# A nanobody against an MmcQ/YjbR family protein

A tryptophan in a surface loop is the landmark of this site on an MmcQ/YjbR family DNA-binding protein from Burkholderiales, and the starting nanobody gathers both CDR and framework side chains around it. Every structure here is a model, and computation rather than experiment decides whether a substitution strengthens binding, weakens it or leaves it alone.

Target: MNYAKLVAHCKTLPHVEWERKWSNTLAFMVSRKMFALFILDEKDKPTDLWCKVDDDVFLSYTGQPGIRPAPYLARAKWIAMAPQAMSDAMAREVLGRARDLIFSKLPKRTQRALLAQHA

Starting nanobody: EVQLLESGGGEVQPGGSLRLSCAASGFSFSDYFMSWYRQAPGKQREWVSVIFSETKIWYAESVKGRFTISRDNAKNTLYLQMSSLRAEDTAVYYCAKIVIASDGKYTEYWGQGTLVTVKP

Predicted starting complex, target first:
């Protein structure tokens, strides 16, 4: 995986906002709810990727090489992915799903308001 | 109920040292990453340091090399060892529990703070 390209990809997802947290983390959100975090080094280069996954596939992911429970976020079913964990194409799908999972948990009126912005 | 109680603040000369403590209760302390923030008079609260694990620790650039964050899970206590203190370190220091829920909601739980004053 190329983390810099995945950061750029996350910026293209529908209704996404992002902000820097703790000087070392770039957080991606929809309606202020987080779905992905990129951990940054001293040169602002991403070095780790944490994201939300479906509860029922969490153990499937964490059983794979290069994928582990995100620190302190295992109970929320977040995974952490090293660069070798999967291809860029698969990571784009995982990140898209992460965004969709969080979007689906927003109040229905919020979902409708966001979708109406693009119509 | 979540409780965070900071202590160890006080008045110190430039170049001096202080050790802050944060006693935590009402939650499973070892299951959450912890952070220090500070707020100088008339300024917005700013992040100081976060501890994810013994090998995943980050500092704000302004304190890097001078402050050391640590935790003792057996005592449910978070620490901040401060050294080479400067006038700009004068602030109320807050311990924070950070939570990201399964629905993505980000929440910070704050203590009451402890005042650190570095004399000019």
């Amino acid at each position: 995986m190329n983390y810099a390209k995945l950061v750029a990809h996350c910026k293209t997802l529908p209704h996404v906002e992002w902000e820097r947290k703790w000087s070392n983390t770039l957080a991606f959100m929809v309606s202020r709810k987080m779905f992905a975090l990129f951990i940054l080094d001293e040169k602002d280069k991403p070095t780790d990727l944490w994201c939300k996954v479906d509860d029922d596939v969490f153990l499937s992911y964490t059983g794979q090489p290069g994928i582990r429970p995100a620190p302190y976020l295992a109970r929320a079913k977040w995974i952490a992915m090293a660069p070798q964990a999967m291809s860029d194409a698969m990571a784009r799908e995982v990140l898209g799903r992460a965004r969709d999972l969080i979007f689906s948990k927003l109040p229905k009126r919020t979902q409708r308001a966001l979708l109406a912005q693009h119509a | 109920e979540v409780q965070l109680l900071e202590s160890g603040g006080g008045e110190v000369q430039p170049g001096g040292s202080l050790r802050l403590s944060c006693a935590a209760s009402g939650f499973s302390f070892s299951d959450y990453f912890m952070s220090w923030y500070r707020q100088a008079p008339g300024k917005q609260r700013e992040w100081v340091s976060v501890i994810f694990s013994e090998t995943k620790i980050w500092y704000a650039e302004s304190v890097k090399g001078r402050f050391t964050i640590s935790r003792d899970n057996a005592k449910n206590t978070l620490y901040l060892q401060m050294s080479s203190l400067r006038a700009e370190d004068t602030a109320v220091y807050y311990c924070a529990k950070i939570v990201i829920a399964s629905d993505g909601k980000y929440t910070e739980y704050w203590g009451q703070g402890t005042l650190v004053t570095v004399k000019p």

Numbering runs sequentially along each chain, with no antibody scheme. The tryptophan, target W22, meets binder F33, Y37, W47, F52, I98 and Y106. In CDR3, I100 rests against target M34, L73 and W78, while G104 pairs with the backbone of M34. Each step modifies the parent sequence, meaning the best design so far.

## Step 1: D103I

D103I, in CDR3, gives a far poorer predicted binder. The aspartate lies against K105 in a target helix, whereas the isoleucine variant cannot be placed reliably. A polar, acidic group probably suits that lysine better than a hydrocarbon does.

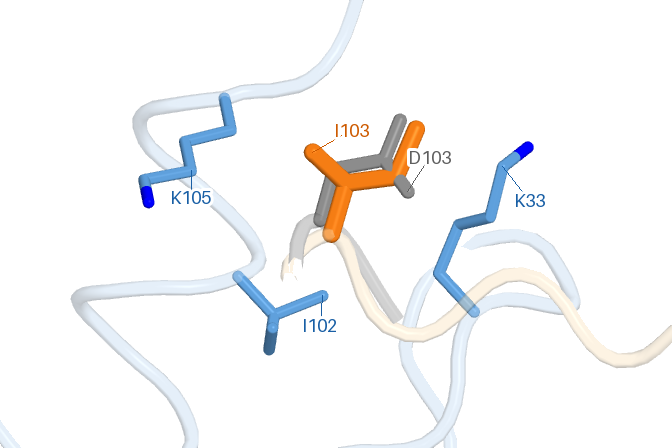
D103I beside target K33, I102 and K105, with the old side chain gray, the new one orange and target residues blue. Only one of the repeated predictions is pictured each time, with dashes for its possible hydrogen bonds; the description keeps to bonds found in a majority of the models.

## Step 2: K56I

With K56I in CDR2, predicted binding is stronger, and this becomes the parent sequence. The lysine forms a salt bridge with target D48 but also sits near the positive charge of target R68. Isoleucine gives up both and just grazes target W50. Relief from repulsion may outweigh the lost ion pair.

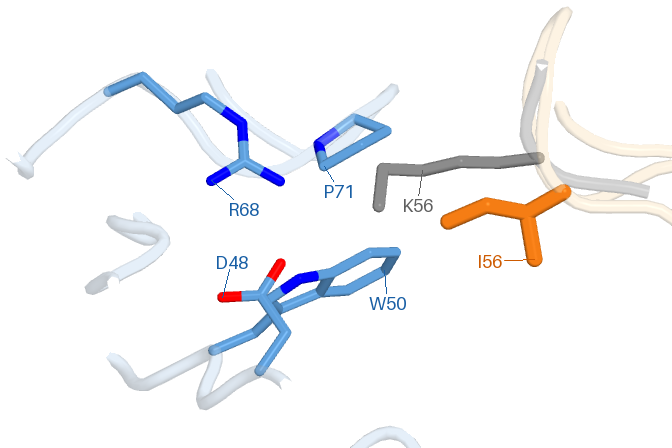
K56I among target D48, W50, R68 and P71.

## Step 3: D31G

The calculation disfavors D31G in CDR1. Although D31 pairs with target R75 in the starting model, in the parent sequence it only brushes target Y72, as does glycine. Binder F33 loses its contact with target W22, hinting at an indirect effect on the loop.

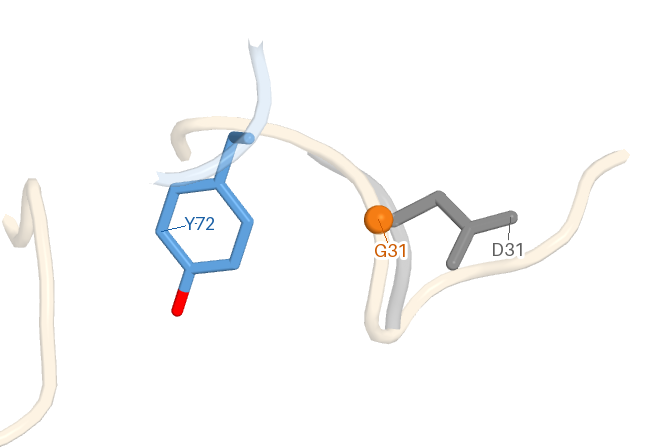
D31G next to target Y72.

## Step 4: S102W

S102W weakens predicted binding. This CDR3 serine fits against target A76, while tryptophan leans on target K105 instead. Binder D103 gains a salt bridge to target K33, but binder F33 leaves target W22. The bulky ring may shift how the nanobody sits.

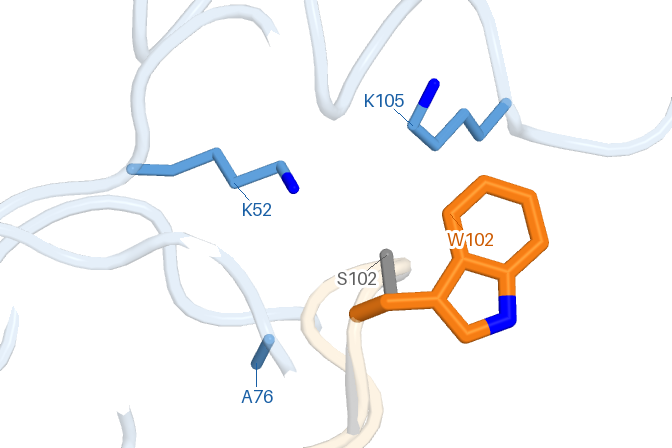
S102W with target K52, A76 and K105.

## Step 5: Y59F/Y106F

Y59F/Y106F leaves predicted binding about the same, so the parent sequence stays. Either ring at CDR2 position 59 skims target S23. In CDR3, F106 keeps target W22 and M34 but loses K21, and binder F33 trades target W22 for P71. Neither hydroxyl appears essential.

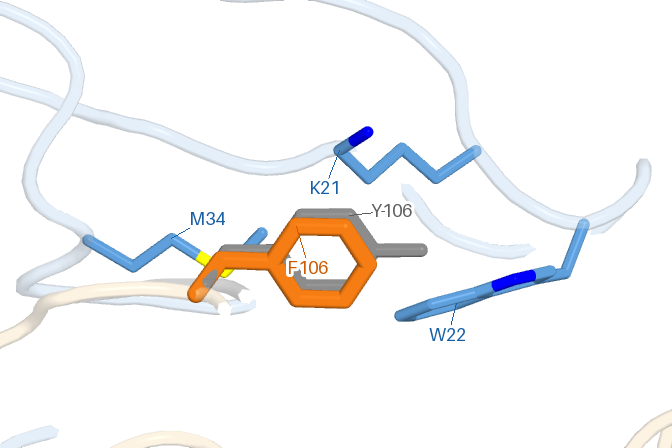
Y106F against target K21, W22 and M34.

## Step 6: G104A

The modelled interface deteriorates sharply with G104A. Glycine makes a main-chain hydrogen bond to M34 in a target strand, and with alanine no dependable binding mode emerges. The pairing probably needs a close approach or a backbone conformation that a side chain hinders.

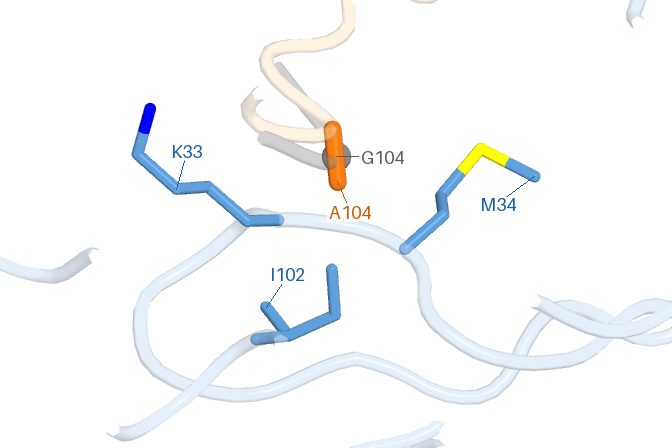
G104A near target K33, M34 and I102.

## Step 7: F33W

F33W is essentially neutral in the calculation and is not kept. The larger CDR1 ring retains target W22 and Y72 and also reaches W50, but the extra contact brings no evident benefit.

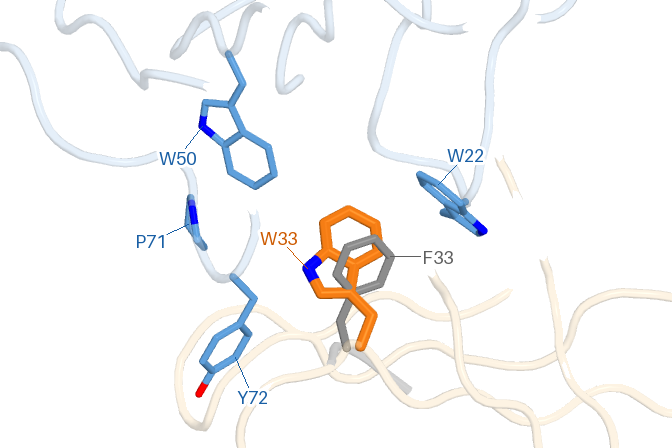
F33W amid target W22, W50, P71 and Y72.

## Step 8: D31L/A101I

Predicted binding is much weaker for D31L/A101I. In the parent sequence, D31 and A101 make only glancing contact with target Y72 and A76, respectively, yet the variant has no convincing placement. Crowding in CDR3 is plausible, though the two effects cannot be separated.

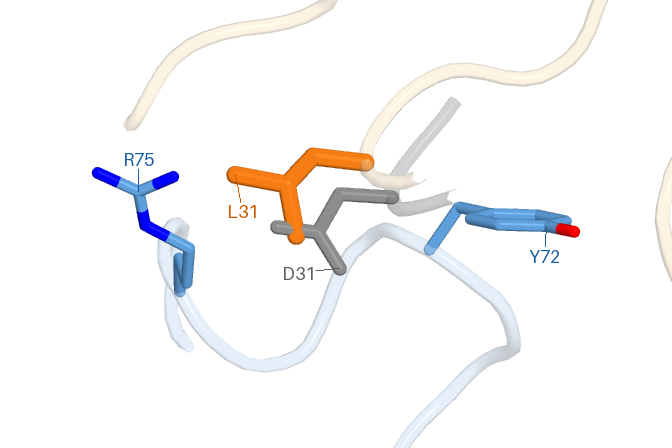
D31L beside target Y72 and R75.

## Step 9: S102D

S102D makes little difference to predicted binding, and the parent sequence stands. Aspartate exchanges the contact with target A76 for salt bridges to target K52 and K105, but approaches target D55. Repulsion and the cost of shedding water may cancel the attraction.

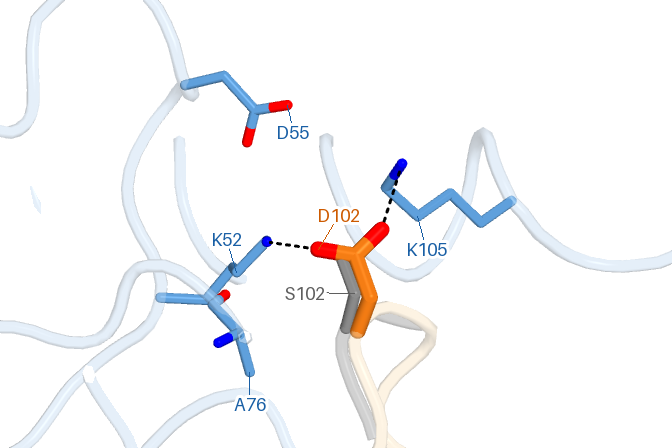
S102D among target K52, D55, A76 and K105.

## Step 10: F33R/E54P

F33R/E54P is strongly disfavored by the calculation. F33 lies against target W22 and Y72, E54 in CDR2 has no consistent partner, and the variant's position on the target is uncertain. A charge among aromatic rings, a proline constraining the loop, or both could be responsible.

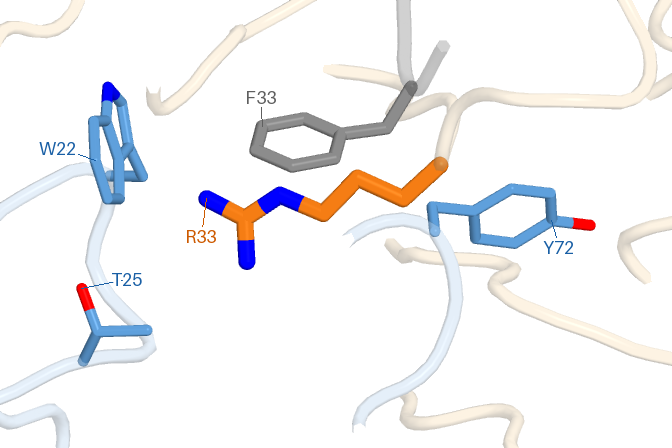
F33R with target W22, T25 and Y72.

## Step 11: F52N/G104D

F52N/G104D is a much poorer predicted binder. It alters both the CDR2 ring that meets target W22 and W50 and the glycine paired with target M34, and no reliable complex results. Given G104A, losing glycine could suffice, so the effect of asparagine remains unknown.

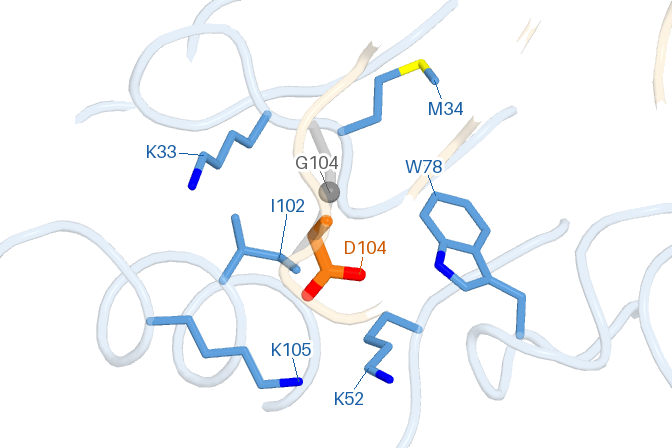
G104D near target K33, M34, W78 and I102.

## Step 12: D31M/Y32V

With D31M/Y32V in CDR1, the modelled interface deteriorates badly. Methionine settles against target Y72, but valine cannot replace the hydrogen bond from Y32 to target R75 and merely grazes Y72. Framework Y37 also loses its hydrogen bond to target W22. The added packing apparently fails to compensate, though neither substitution is tested alone.

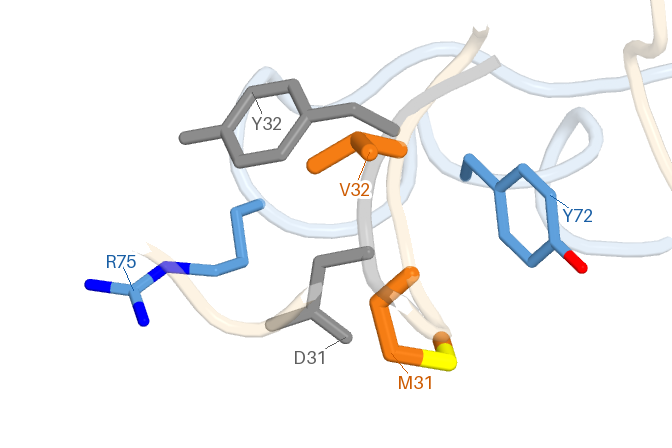
D31M/Y32V beside target Y72 and R75.

## Step 13: F33Y

F33Y makes predicted binding far weaker. Tyrosine keeps target Y72 but loses W22. Since tryptophan is tolerated here, size alone is an unlikely cause, and the hydroxyl may be poorly accommodated among the target's rings.

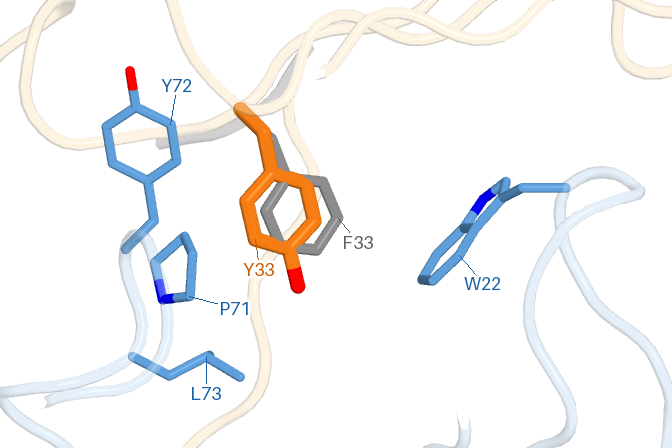
F33Y amid target W22, P71, Y72 and L73.

## Step 14: D31V/S102W

D31V/S102W is disfavored by the calculation. Valine, like aspartate, hardly reaches target Y72. Tryptophan repeats the rearrangement of step 4, moving from target A76 to K105, and binder Y37 also loses its bond to target W22. Valine offers no apparent rescue of S102W.

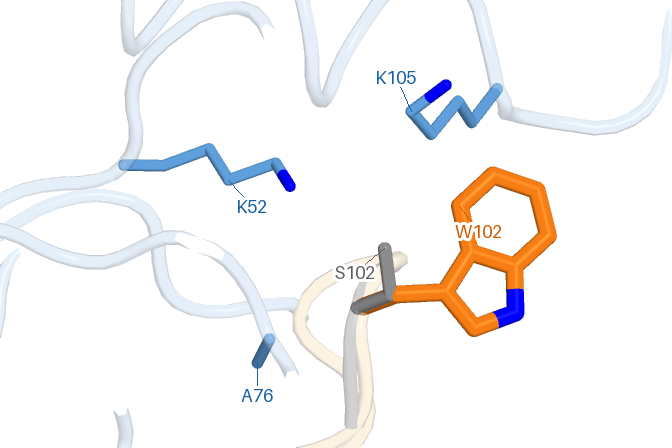
S102W alongside target K52, A76 and K105.

## Step 15: W58F/A101G

The modelled interface improves with W58F/A101G, and both are carried forward. In CDR2, phenylalanine keeps target N24 and I39 and adds T25. Glycine in CDR3 lightly touches target W78 as well as A76. Smaller residues may seat the loops better, but the credit cannot be divided. The hydrogen bond from binder Y37 to target W22 disappears here too, so it seems dispensable.

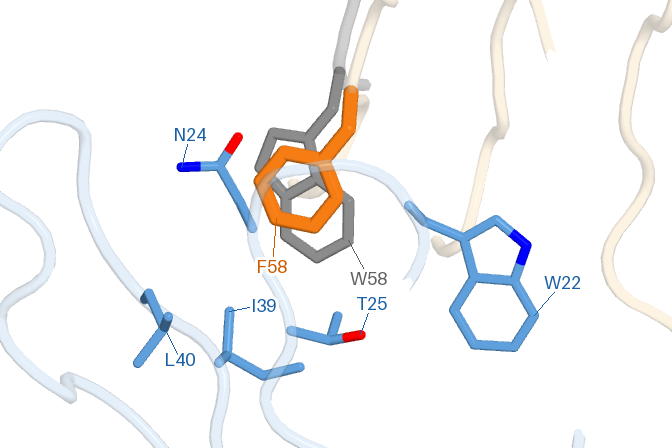
W58F with target W22, N24, T25, I39 and L40.

## Step 16: F52L

F52L gives a far better predicted binder and joins the parent sequence. Phenylalanine at this point contacts target W22, T25 and W50, of which leucine keeps only W22. Meanwhile binder F33 moves from target W22 onto W50 and L73, and binder S53 meets target P71. The smaller hydrophobic residue seems to let its neighbors settle in.

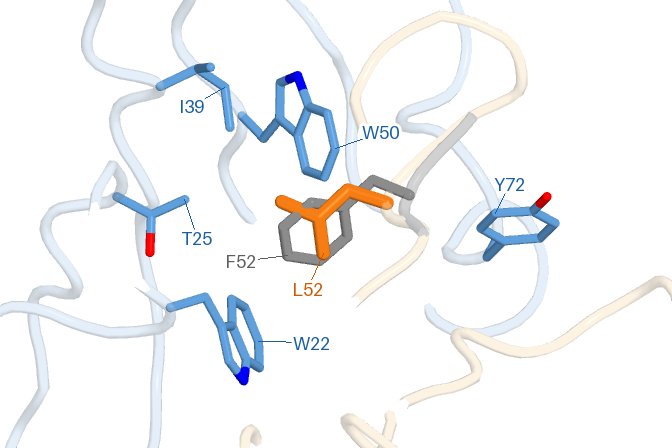
F52L among target W22, T25, I39, W50 and Y72.

## Step 17: S53W

Predicted binding is much weaker with S53W. The CDR2 tryptophan keeps serine's contact with target P71 and adds Y72, but binder I56 leaves target I39 and binder S102 loses a backbone hydrogen bond to target K105. Although binder L52 gains target W50, the added bulk probably disturbs the overall fit.

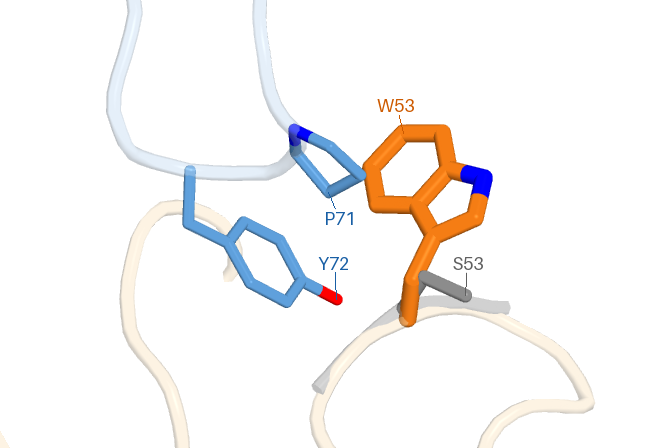
S53W against target P71 and Y72.

## What this target wants

The best design in the series carries F52L/K56I/W58F/A101G. It is a far better predicted binder than the start, with a confidently modelled interface.

Final nanobody: EVQLLESGGGEVQPGGSLRLSCAASGFSFSDYFMSWYRQAPGKQREWVSVILSETIIFYAESVKGRFTISRDNAKNTLYLQMSSLRAEDTAVYYCAKIVIGSDGKYTEYWGQGTLVTVKP

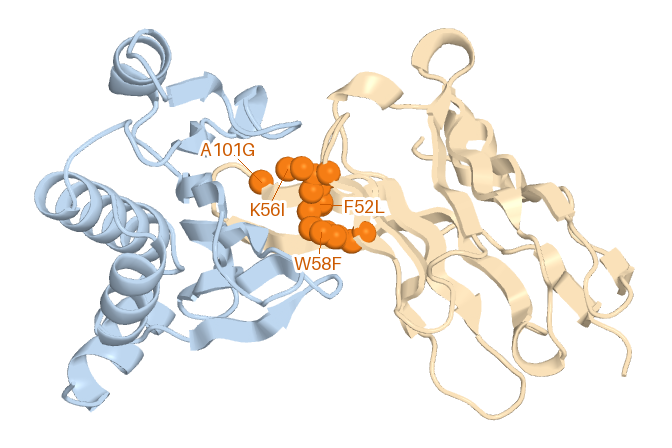
The final complex, with the target pale blue, the binder pale orange and side chains that differ from the start as orange spheres.

The predictions favor a hydrophobic collar around target W22, supplied by binder W47, V50, L52, I98 and Y106. Beside it, binder position 33 suits phenylalanine against target W50, Y72 and L73, with tryptophan tolerated in an earlier parent sequence. CDR2 does best with moderate bulk: leucine at 52, a small residue at 53 against target P71, and isoleucine at 56 and phenylalanine at 58 against target I39.

In CDR3, the favored arrangement has hydrophobic I100 on target M34, L73 and W78, small residues at 101 and 102, aspartate at 103 beside target K105, and glycine at 104 for backbone pairing. In CDR1, the models support keeping Y32 and D31, which again pairs with target R75 in the final complex.

The calculations argue against tyrosine at binder position 33, tryptophan at 53 or 102, isoleucine at 103 and even a methyl group at 104. On this surface they tend to favor side chains that leave their neighbors room to fit over extra bulk or extra salt bridges.